# Antibody swaps against a winged helix protein

The target is a winged helix DNA-binding domain-containing protein from Alphaproteobacteria: MVSDMTEEQPDRIIHQPVRTRIMAALFPLDPGAMLEFRDLKILTGASDGNLGGHITALEKARYIEVIKDFKAKRPRTRLMLSAEGRKAFDAYRTFLRALLDDGG

The starting antibody Fv, numbered sequentially along each chain, is: VH: EVQLVESGGGLVQPGGSLRLSCAASGFSSSYSGMHWVRQAPGKGLEWVAYINPGGSDTYYADSVKGRFTISADTSKNTAYLQMNSLRAEDTAVYYCARSYIDLLYLLLLRFYWGQGTLVTVSS VL: DIQMTQSPSSLSASVGDRVTITCRASQSIYLFFAWYQQKPGKAPKLLIYSATSLESGVPSRFSGSRSGTDFTLTISSLQPEDFATYYCQQGPFSELTFGQGTKVEIK

Predicted complex (target, then binder):
Amino acid sequence: MVSDMTEEQPDRIIHQPVRTRIMAALFPLDPGAMLEFRDLKILTGASDGNLGGHITALEKARYIEVIKDFKAKRPRTRLMLSAEGRKAFDAYRTFLRALLDDGG
Amino acid sequence: EVQLVESGGGLVQPGGSLRLSCAASGFSSSYSGMHWVRQAPGKGLEWVAYINPGGSDTYYADSVKGRFTISADTSKNTAYLQMNSLRAEDTAVYYCARSYIDLLYLLLLRFYWGQGTLVTVSS
Amino acid sequence: DIQMTQSPSSLSASVGDRVTITCRASQSIYLFFAWYQQKPGKAPKLLIYSATSLESGVPSRFSGSRSGTDFTLTISSLQPEDFATYYCQQGPFSELTFGQGTKVEIK
């Protein structure tokens, strides 16, 4: 029975267009390096409301850390990739490469 | 094939105005919005302004805030820099630039530049 | 606010010399880093993107490297056509930051 075979699945938290782009924007940064929300908007192309919801989902999964503070008395939101998020995105990239390269 | 063409530079007196244009062609959705970067004679490169592809988000260098306005006509793939209250220190070659962005392949900060347009602010 | 400290501001070297130019970023490290060559009267030409990746059509004598917040452009064997000013660039996109430039003069 074909239904007994386990299919490999992409990370369901990451495998969403905006969340994939968030992870991809943070991945090239050194551990502990951060992006401000406004730069993440530019890199992802997302709107303010849409981006906020996806950030919350990634934070709940512990893939990113969100730091809210102030710069010159103005609110500032910065994001960084956690160690767990880096590992998860590496696995996600490996899954995508395998899917695309060997058809199988 | 990607191309950026600036126009609108020229000679203007202090306090005057100019509007620069940057016509883009050959770009896909994998590119950033548009930057203006300037270079004064014999000096380095200075970022001036940015507008996102949709035209709704703008950012400016402190040196030009309140005097320069960046805008876009997405139907013409053209960005504009309206420069008011010009000063001698605004004299520069003005470049427009746009980055290729492919986050899945980590192809970042691959900027394409126009040839530049000269703005001279002089009595 | 990221500051880029590029050194040296100028240098003179002979054809065949190994030339090294450095940029230091003042804040958190990221791979959004590029090197440019600019000749008089021309727009900047991209040499290196993503800190270490050689742009298509750029001679292999150019290379980029990174150690922490220090970024290095190396020309392994300087050629006469390499007389130019070199700039580093960092920053994602809401505000770009450039080094002040390094003028390379051929002796």
């Amino acid at each position: 029975m074909v239904s007994d075979m386990t299919e490999e699945q992409p990370d369901r938290i990451i495998h969403q267009p905006v969340r994939t782009r968030i992870m991809a924007a943070l991945f090239p940064l050194d551990p502990g390096a951060m992006l401000e929300f406004r730069d993440l908007k530019i890199l992802t192309g997302a709107s303010d409301g849409n981006l906020g919801g996806h950030i919350t989902a990634l934070e709940k999964a512990r893939y990113i850390e969100v730091i809210k503070d102030f710069k010159a008395k103005r609110p500032r939101t910065r994001l960084m990739l956690s160690a767990e998020g880096r590992k998860a995105f590496d696995a996600y990239r490996t899954f995508l490469r395998a899917l695309l390269d060997d058809g199988g | 094939e990607v191309q950026l063409v600036e126009s609108g530079g020229g000679l203007v007196q202090p306090g005057g105005s100019l509007r620069l244009s940057c016509a883009a062609s050959g770009f896909s959705s994998s590119y950033s919005g548009m930057h203006w970067v300037r270079q004064a004679p014999g000096k380095g490169l200075e970022w001036v302004a940015y507008i996102n592809p949709g035209g709704s988000d703008t950012y400016y260098a402190d040196s030009v805030k309140g005097r320069f306005t960046i805008s876009a006509d997405t139907s013409k793939n053209t960005a504009y820099l309206q420069m008011n209250s010009l000063r001698a220190e605004d004299t520069a070659v003005y470049y427009c630039a746009r980055s290729y962005i492919d986050l899945l392949y980590l192809l970042l900060l691959r900027f394409y530049w126009g040839q530049g347009t000269l703005v001279t602010v002089s009595s | 606010d990221i500051q880029m400290t590029q050194s040296p501001s100028s240098l003179s070297a002979s054809v065949g010399d190994r030339v090294t130019i450095t940029c230091r970023a003042s804040q958190s490290i990221y791979l959004f880093f590029a090197w440019y060559q600019q000749k008089p009267g021309k727009a900047p030409k991209l040499l290196i993107y993503s800190a270490t990746s050689l742009e298509s059509g750029v001679p292999s004598r150019f290379s980029g490297s990174r150690s922490g917040t220090d970024f290095t452009l190396t020309i392994s064997s300087l050629q006469p056509e390499d007389f130019a000013t070199y700039y580093c660039q960092q920053g994602p996109f809401s505000e770009l930051t450039f080094g002040q430039g390094t003028k390379v003069e051929i002796k």

Nothing here is tested at the bench; every structure and every effect on binding is a computed prediction.

## 1. Light position 32

Would F to Y at light position 32, in CDR-L1, be a predicted gain or loss for binding? A gain.

Light F32 rests against target P28, L29, L35 and L43. Tyrosine keeps all but L35 and adds a hydrogen bond to the target's A25 backbone, while light L31 gains a backbone hydrogen bond with target P28. This patch seems to suit a ring with a polar tip. The mutant becomes the running best.

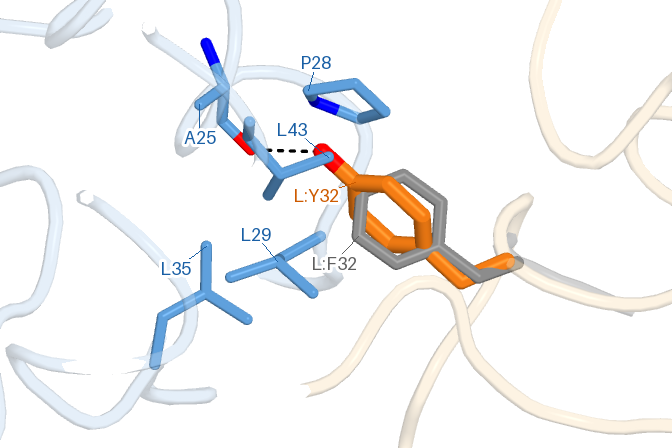
Light F32Y beside target A25, P28, L29, L35 and L43, with the old side chain gray, the new one orange and the target blue. The close-ups each come from a single predicted structure, whose polar contacts are dashed; the text follows the consensus of the predictions, so the two can differ.

## 2. Light position 30

Does Y to S at light position 30 hurt predicted binding? No, it is essentially unchanged.

The tyrosine leans on target P28. Serine instead hydrogen-bonds to that residue's backbone and touches target L29, while light L31 loses its backbone bond. The trades may simply cancel, and the running best stays.

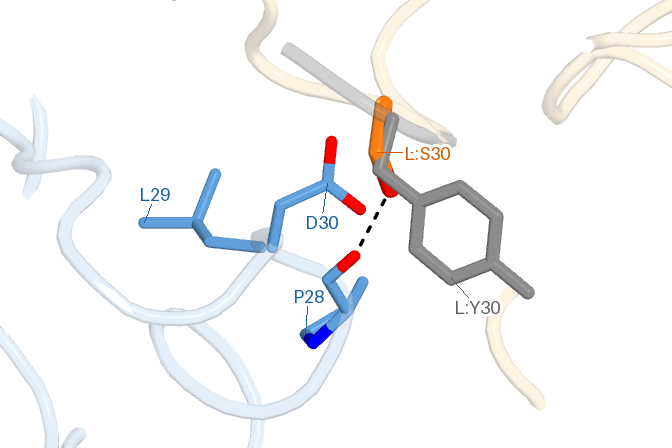
Light Y30S near target P28, L29 and D30.

## 3. Heavy position 105 and light position 31

Is Y to P at heavy position 105, with L to R at light position 31, predicted to be deleterious? Yes, it is.

Heavy Y105, in CDR-H3, only grazes target L100, and proline makes no lasting contact. Light R31 still meets target P28 but lacks leucine's backbone bond. Heavy L108 and light Y32 also lose P28, and heavy L103 loses target A25. Proline may distort the loop, but neither swap can be blamed individually.

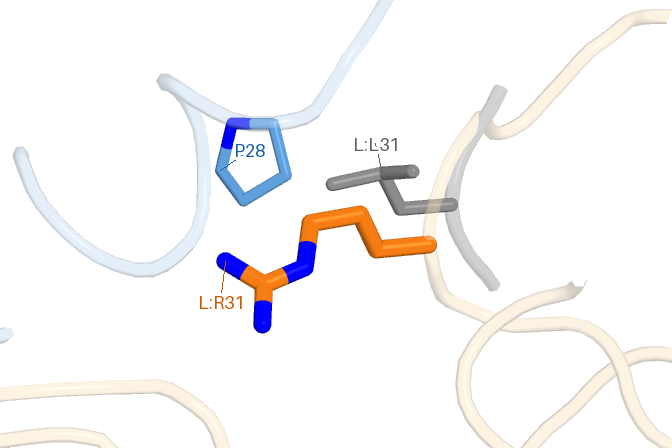
Light L31R beside target P28.

## 4. Heavy position 33

Would G to Y at heavy position 33, in CDR-H1, be a gain or a loss in the model? A large loss.

Glycine has no stable target contact, whereas tyrosine lies against target I42 and hydrogen-bonds to its backbone. Light F93 gains a backbone bond to target D39, too. But heavy L108, light L31 and light Y32 all give up interactions with target P28, suggesting that the added bulk disturbs the wider fit.

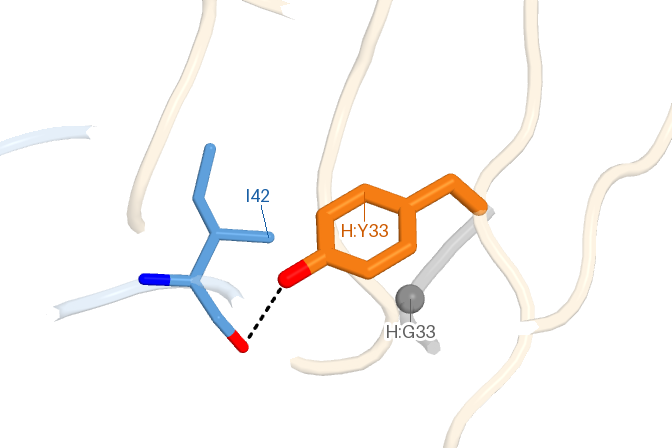
Heavy G33Y next to target I42.

## 5. Heavy position 101

Does I to W at heavy position 101 hurt computed binding? Yes, it does.

Isoleucine just brushes target I42 and L43. Tryptophan settles against L43, but the backbone bond between light L31 and target P28 disappears. The larger ring may be awkward to fit into this part of CDR-H3.

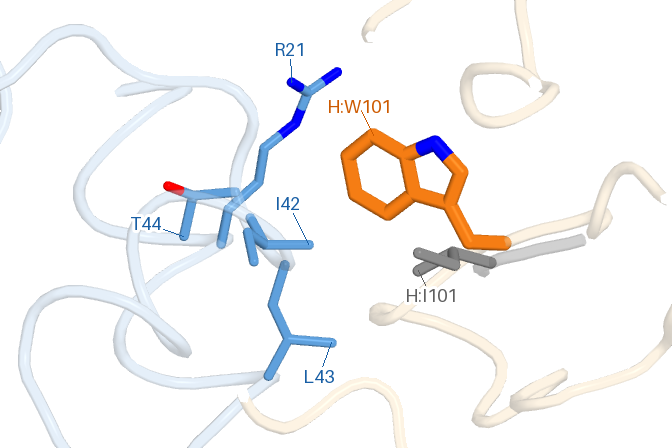
Heavy I101W with target R21, I42, L43 and T44.

## 6. Heavy positions 33 and 107

Is G to Y at heavy position 33, with L to A at heavy position 107, deleterious to predicted binding? Yes, severely.

Heavy Y33 again reaches target I42 and its backbone, while neither residue at heavy 107 holds a target contact. Heavy L103 loses target L43, light L31 its bond to target P28, and light S94 its bond to target R38. Trimming the leucine does not rescue the tyrosine.

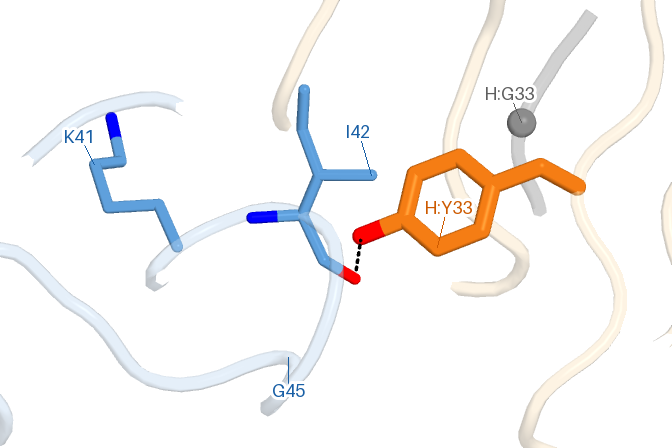
Heavy G33Y near target K41, I42 and G45.

## 7. Light position 32

Would Y to Q at light position 32 be a modelled gain or loss? A large loss.

Tyrosine bonds to the target's A25 backbone and covers P28, L29 and L43. With glutamine, the binder has no reliable predicted placement, so new contacts cannot be read. Glutamine can also donate hydrogen bonds, which suggests that the ring's broad nonpolar face is the missing ingredient.

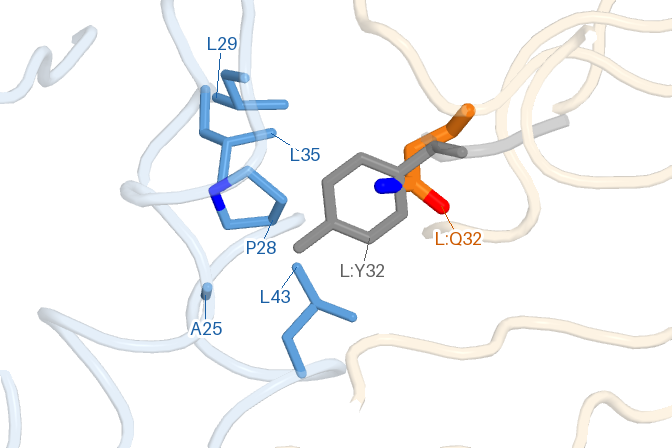
Light Y32Q with target A25, P28, L29, L35 and L43.

## 8. Light positions 31 and 92

Does L to R at light position 31, with P to L at light position 92, hurt predicted binding? No, it helps.

Arginine gives up leucine's hold on target P28 and finds no regular partner. In CDR-L3, light P92 touches target L43, whereas L92 meets target L35, a natural hydrophobic match.

The whole binder shifts. Heavy S29 gains a backbone hydrogen bond to target R21, heavy P53 meets target G45, and heavy Y59 bonds to target K41. In exchange, heavy L103 leaves target A25 and L43, and light S28 loses its bond to target D30. The benefit may lie in this new seating, and neither swap can claim it alone. Both carry forward as the running best.

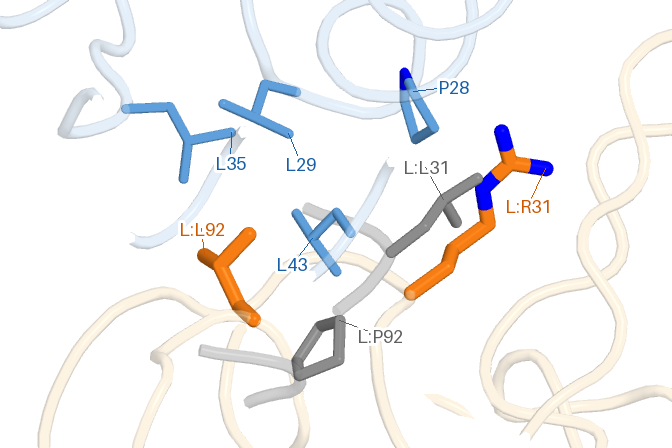
Light P92L and L31R with target P28, L29, L35 and L43.

## 9. Heavy position 33

Is G to Y at heavy position 33 predicted to be deleterious in the new running best? Yes, strongly.

Glycine still has no firm contact, and with tyrosine the model cannot place the binder with confidence. Apparently this background has no more room for the ring than the previous one.

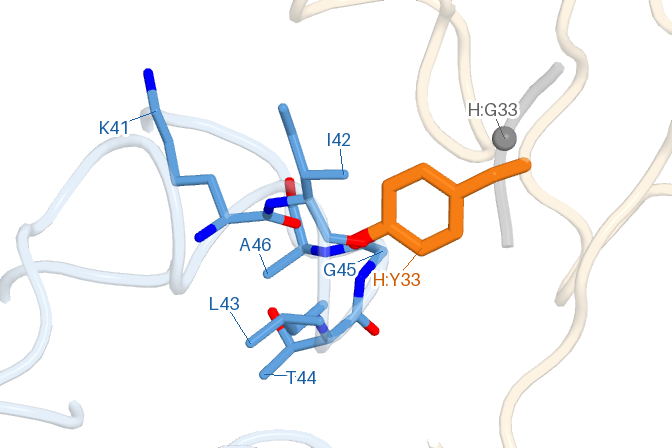
Heavy G33Y, laid onto the earlier design's pose, near target K41 through A46.

## 10. Heavy position 33 and light position 30

Would G to Y at heavy position 33, with Y to S at light position 30, be a predicted gain or loss? A large loss.

Unlike glycine, heavy Y33 hydrogen-bonds to the target backbone at I42, L43 and G45. Light Y30 covers target L29, D30 and A33; serine keeps L29 and bonds to the D30 backbone. Heavy L106 and light R31 pick up contacts, but heavy S29 and P53 lose target R21 and G45. Extra hydrogen bonds do not ensure a better fit, and the heavy swap alone already fares this badly.

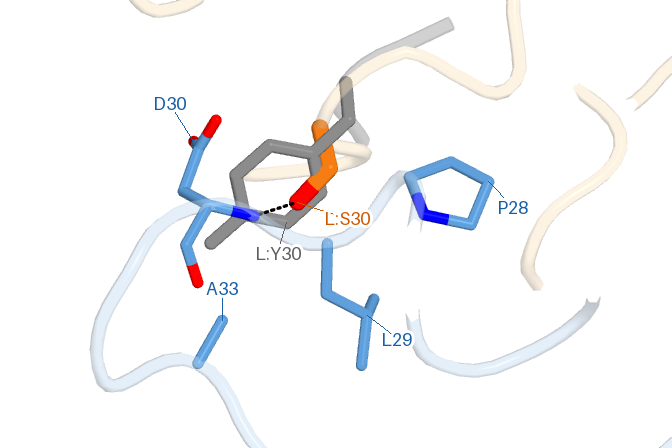
Light Y30S near target P28, L29, D30 and A33.

## 11. Heavy position 102

Does D to N at heavy position 102 hurt binding in the model? Yes, it hurts.

Neither side chain holds on to the target. Yet heavy L104 loses its backbone bonds to target R93 and R97, and heavy Y105 leaves R97. Aspartate may help shape CDR-H3, or its negative charge may attract the target's arginines from a distance.

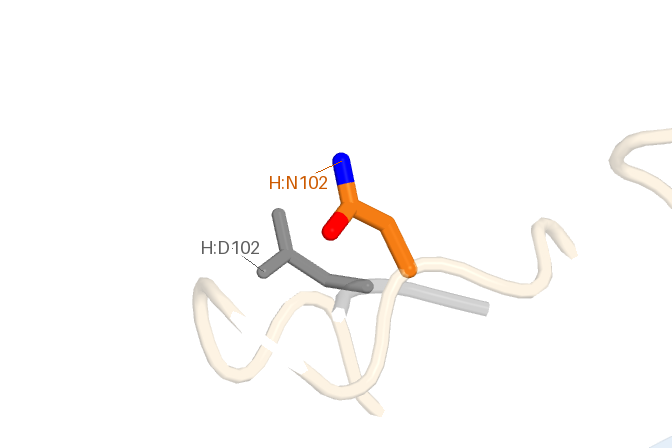
Heavy D102N, with no target residue close enough to draw.

## 12. Heavy position 102

Is D to Q at heavy position 102 deleterious to computed binding? Yes, very much so.

Again there is no direct contact before or after, but the binder moves. Heavy S29, P53 and Y59 lose target R21, G45 and I42, respectively. Light D1 gains salt bridges with target K71 and R76, while heavy K65 nears the like-charged target R74. Glutamine removes the charge and adds length, which may explain why it fares worse than asparagine.

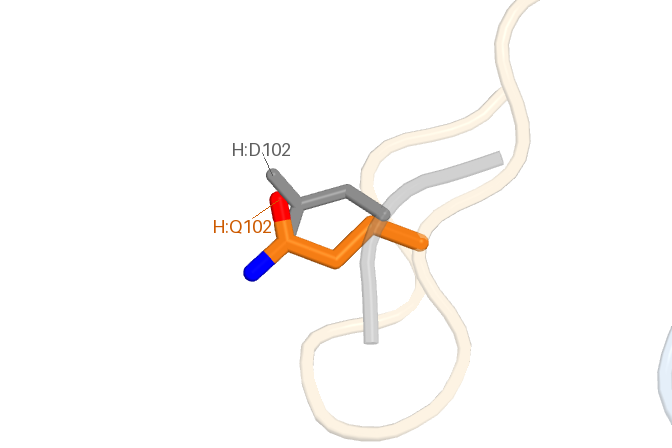
Heavy D102Q, with the old binder laid onto the new pose and no target residue near enough to show.

## 13. Light position 94

Would S to N at light position 94 be a gain or a loss for predicted binding? A large loss.

Serine hydrogen-bonds to target D39 through both backbone and side chain, and touches target I42. Asparagine keeps everything except the side-chain bond. A short hydroxyl probably meets the carboxylate at a distance the longer amide cannot match.

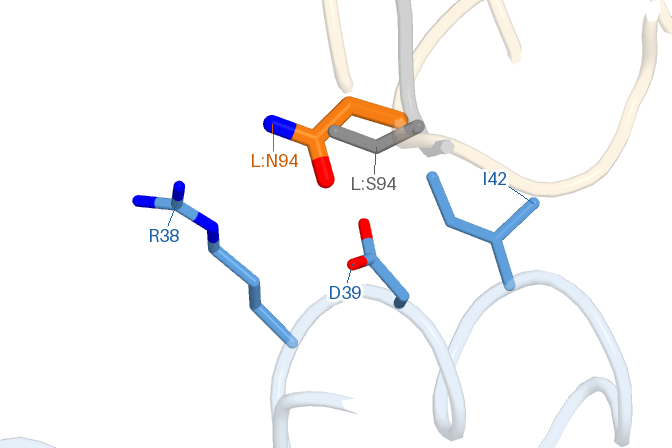
Light S94N beside target R38, D39 and I42.

## 14. Heavy position 102 and light position 30

Does D to N at heavy position 102, with Y to S at light position 30, hurt modelled binding? Yes, badly.

Heavy 102 remains without a partner. Light S30 keeps target L29, drops A33 and bonds to the D30 backbone, while light R66 gains a salt bridge with target D30. CDR-H3 loosens: heavy I101 loses target R21, L103 loses target T20, and L104 its bond to target R97. The pair fares worse than the heavy swap alone, hinting that light Y30 matters more in this background.

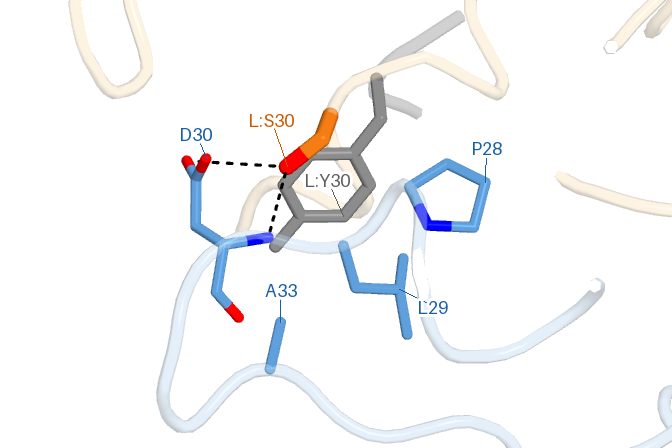
Light Y30S with target P28, L29, D30 and A33.

## 15. Heavy position 110 and light position 30

Is R to F at heavy position 110, with Y to S at light position 30, predicted to be deleterious? Yes, markedly.

Neither residue at heavy 110 engages the target, and light S30 makes the same trade as before. Light R31 gains target P28 and light R66 pairs with target D30, but heavy S29 loses target R21 and heavy Y105 loses target R97. These contacts do not reveal which swap is responsible.

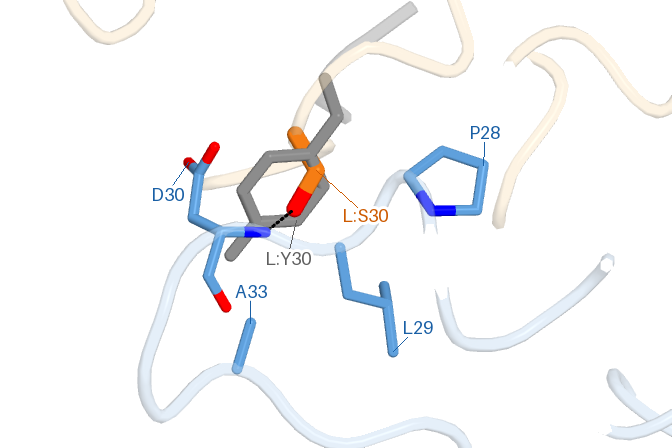
Light Y30S alongside target P28, L29, D30 and A33.

## What this target wants

The overall best is mutant 8, whose light chain carries L to R at position 31, F to Y at position 32 and P to L at position 92: VH: EVQLVESGGGLVQPGGSLRLSCAASGFSSSYSGMHWVRQAPGKGLEWVAYINPGGSDTYYADSVKGRFTISADTSKNTAYLQMNSLRAEDTAVYYCARSYIDLLYLLLLRFYWGQGTLVTVSS VL: DIQMTQSPSSLSASVGDRVTITCRASQSIYRYFAWYQQKPGKAPKLLIYSATSLESGVPSRFSGSRSGTDFTLTISSLQPEDFATYYCQQGLFSELTFGQGTKVEIK

It is predicted to bind far better than the starting design, with moderate confidence in the modelled interface.

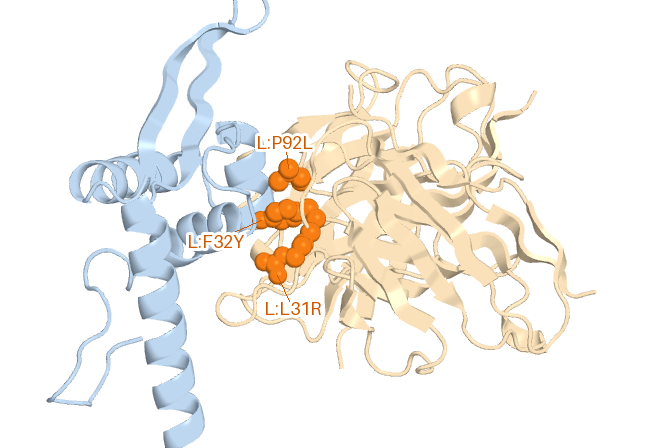
The final complex, with the target pale blue, the binder pale orange and side chains that differ from the start as orange spheres.

On the light chain, the predictions favor tyrosine at 32, with its ring against target P28, L29 and L43 and its hydroxyl at the A25 backbone. They favor serine at 94 for target D39, and leucine at 92 by target L35, though that leucine is supported only together with R31. With that pair present, tyrosine is the safer choice at 30.

On the heavy chain, the largely hydrophobic CDR-H3 carries much of the modelled interface. I101 and L103 meet target R21, L104 through L106 reach the helix bearing target R93 and R97, and L108 touches target P28. In CDR-H2, Y50 and Y59 cover target I42, and D57 pairs with target K41.

The predictions also favor keeping heavy G33 and D102, though neither makes a lasting contact. They argue against large rings at heavy 33 and 101, and against amides at heavy 102, light 32 and light 94. A new contact seems to pay only when the rest of the binder still sits well.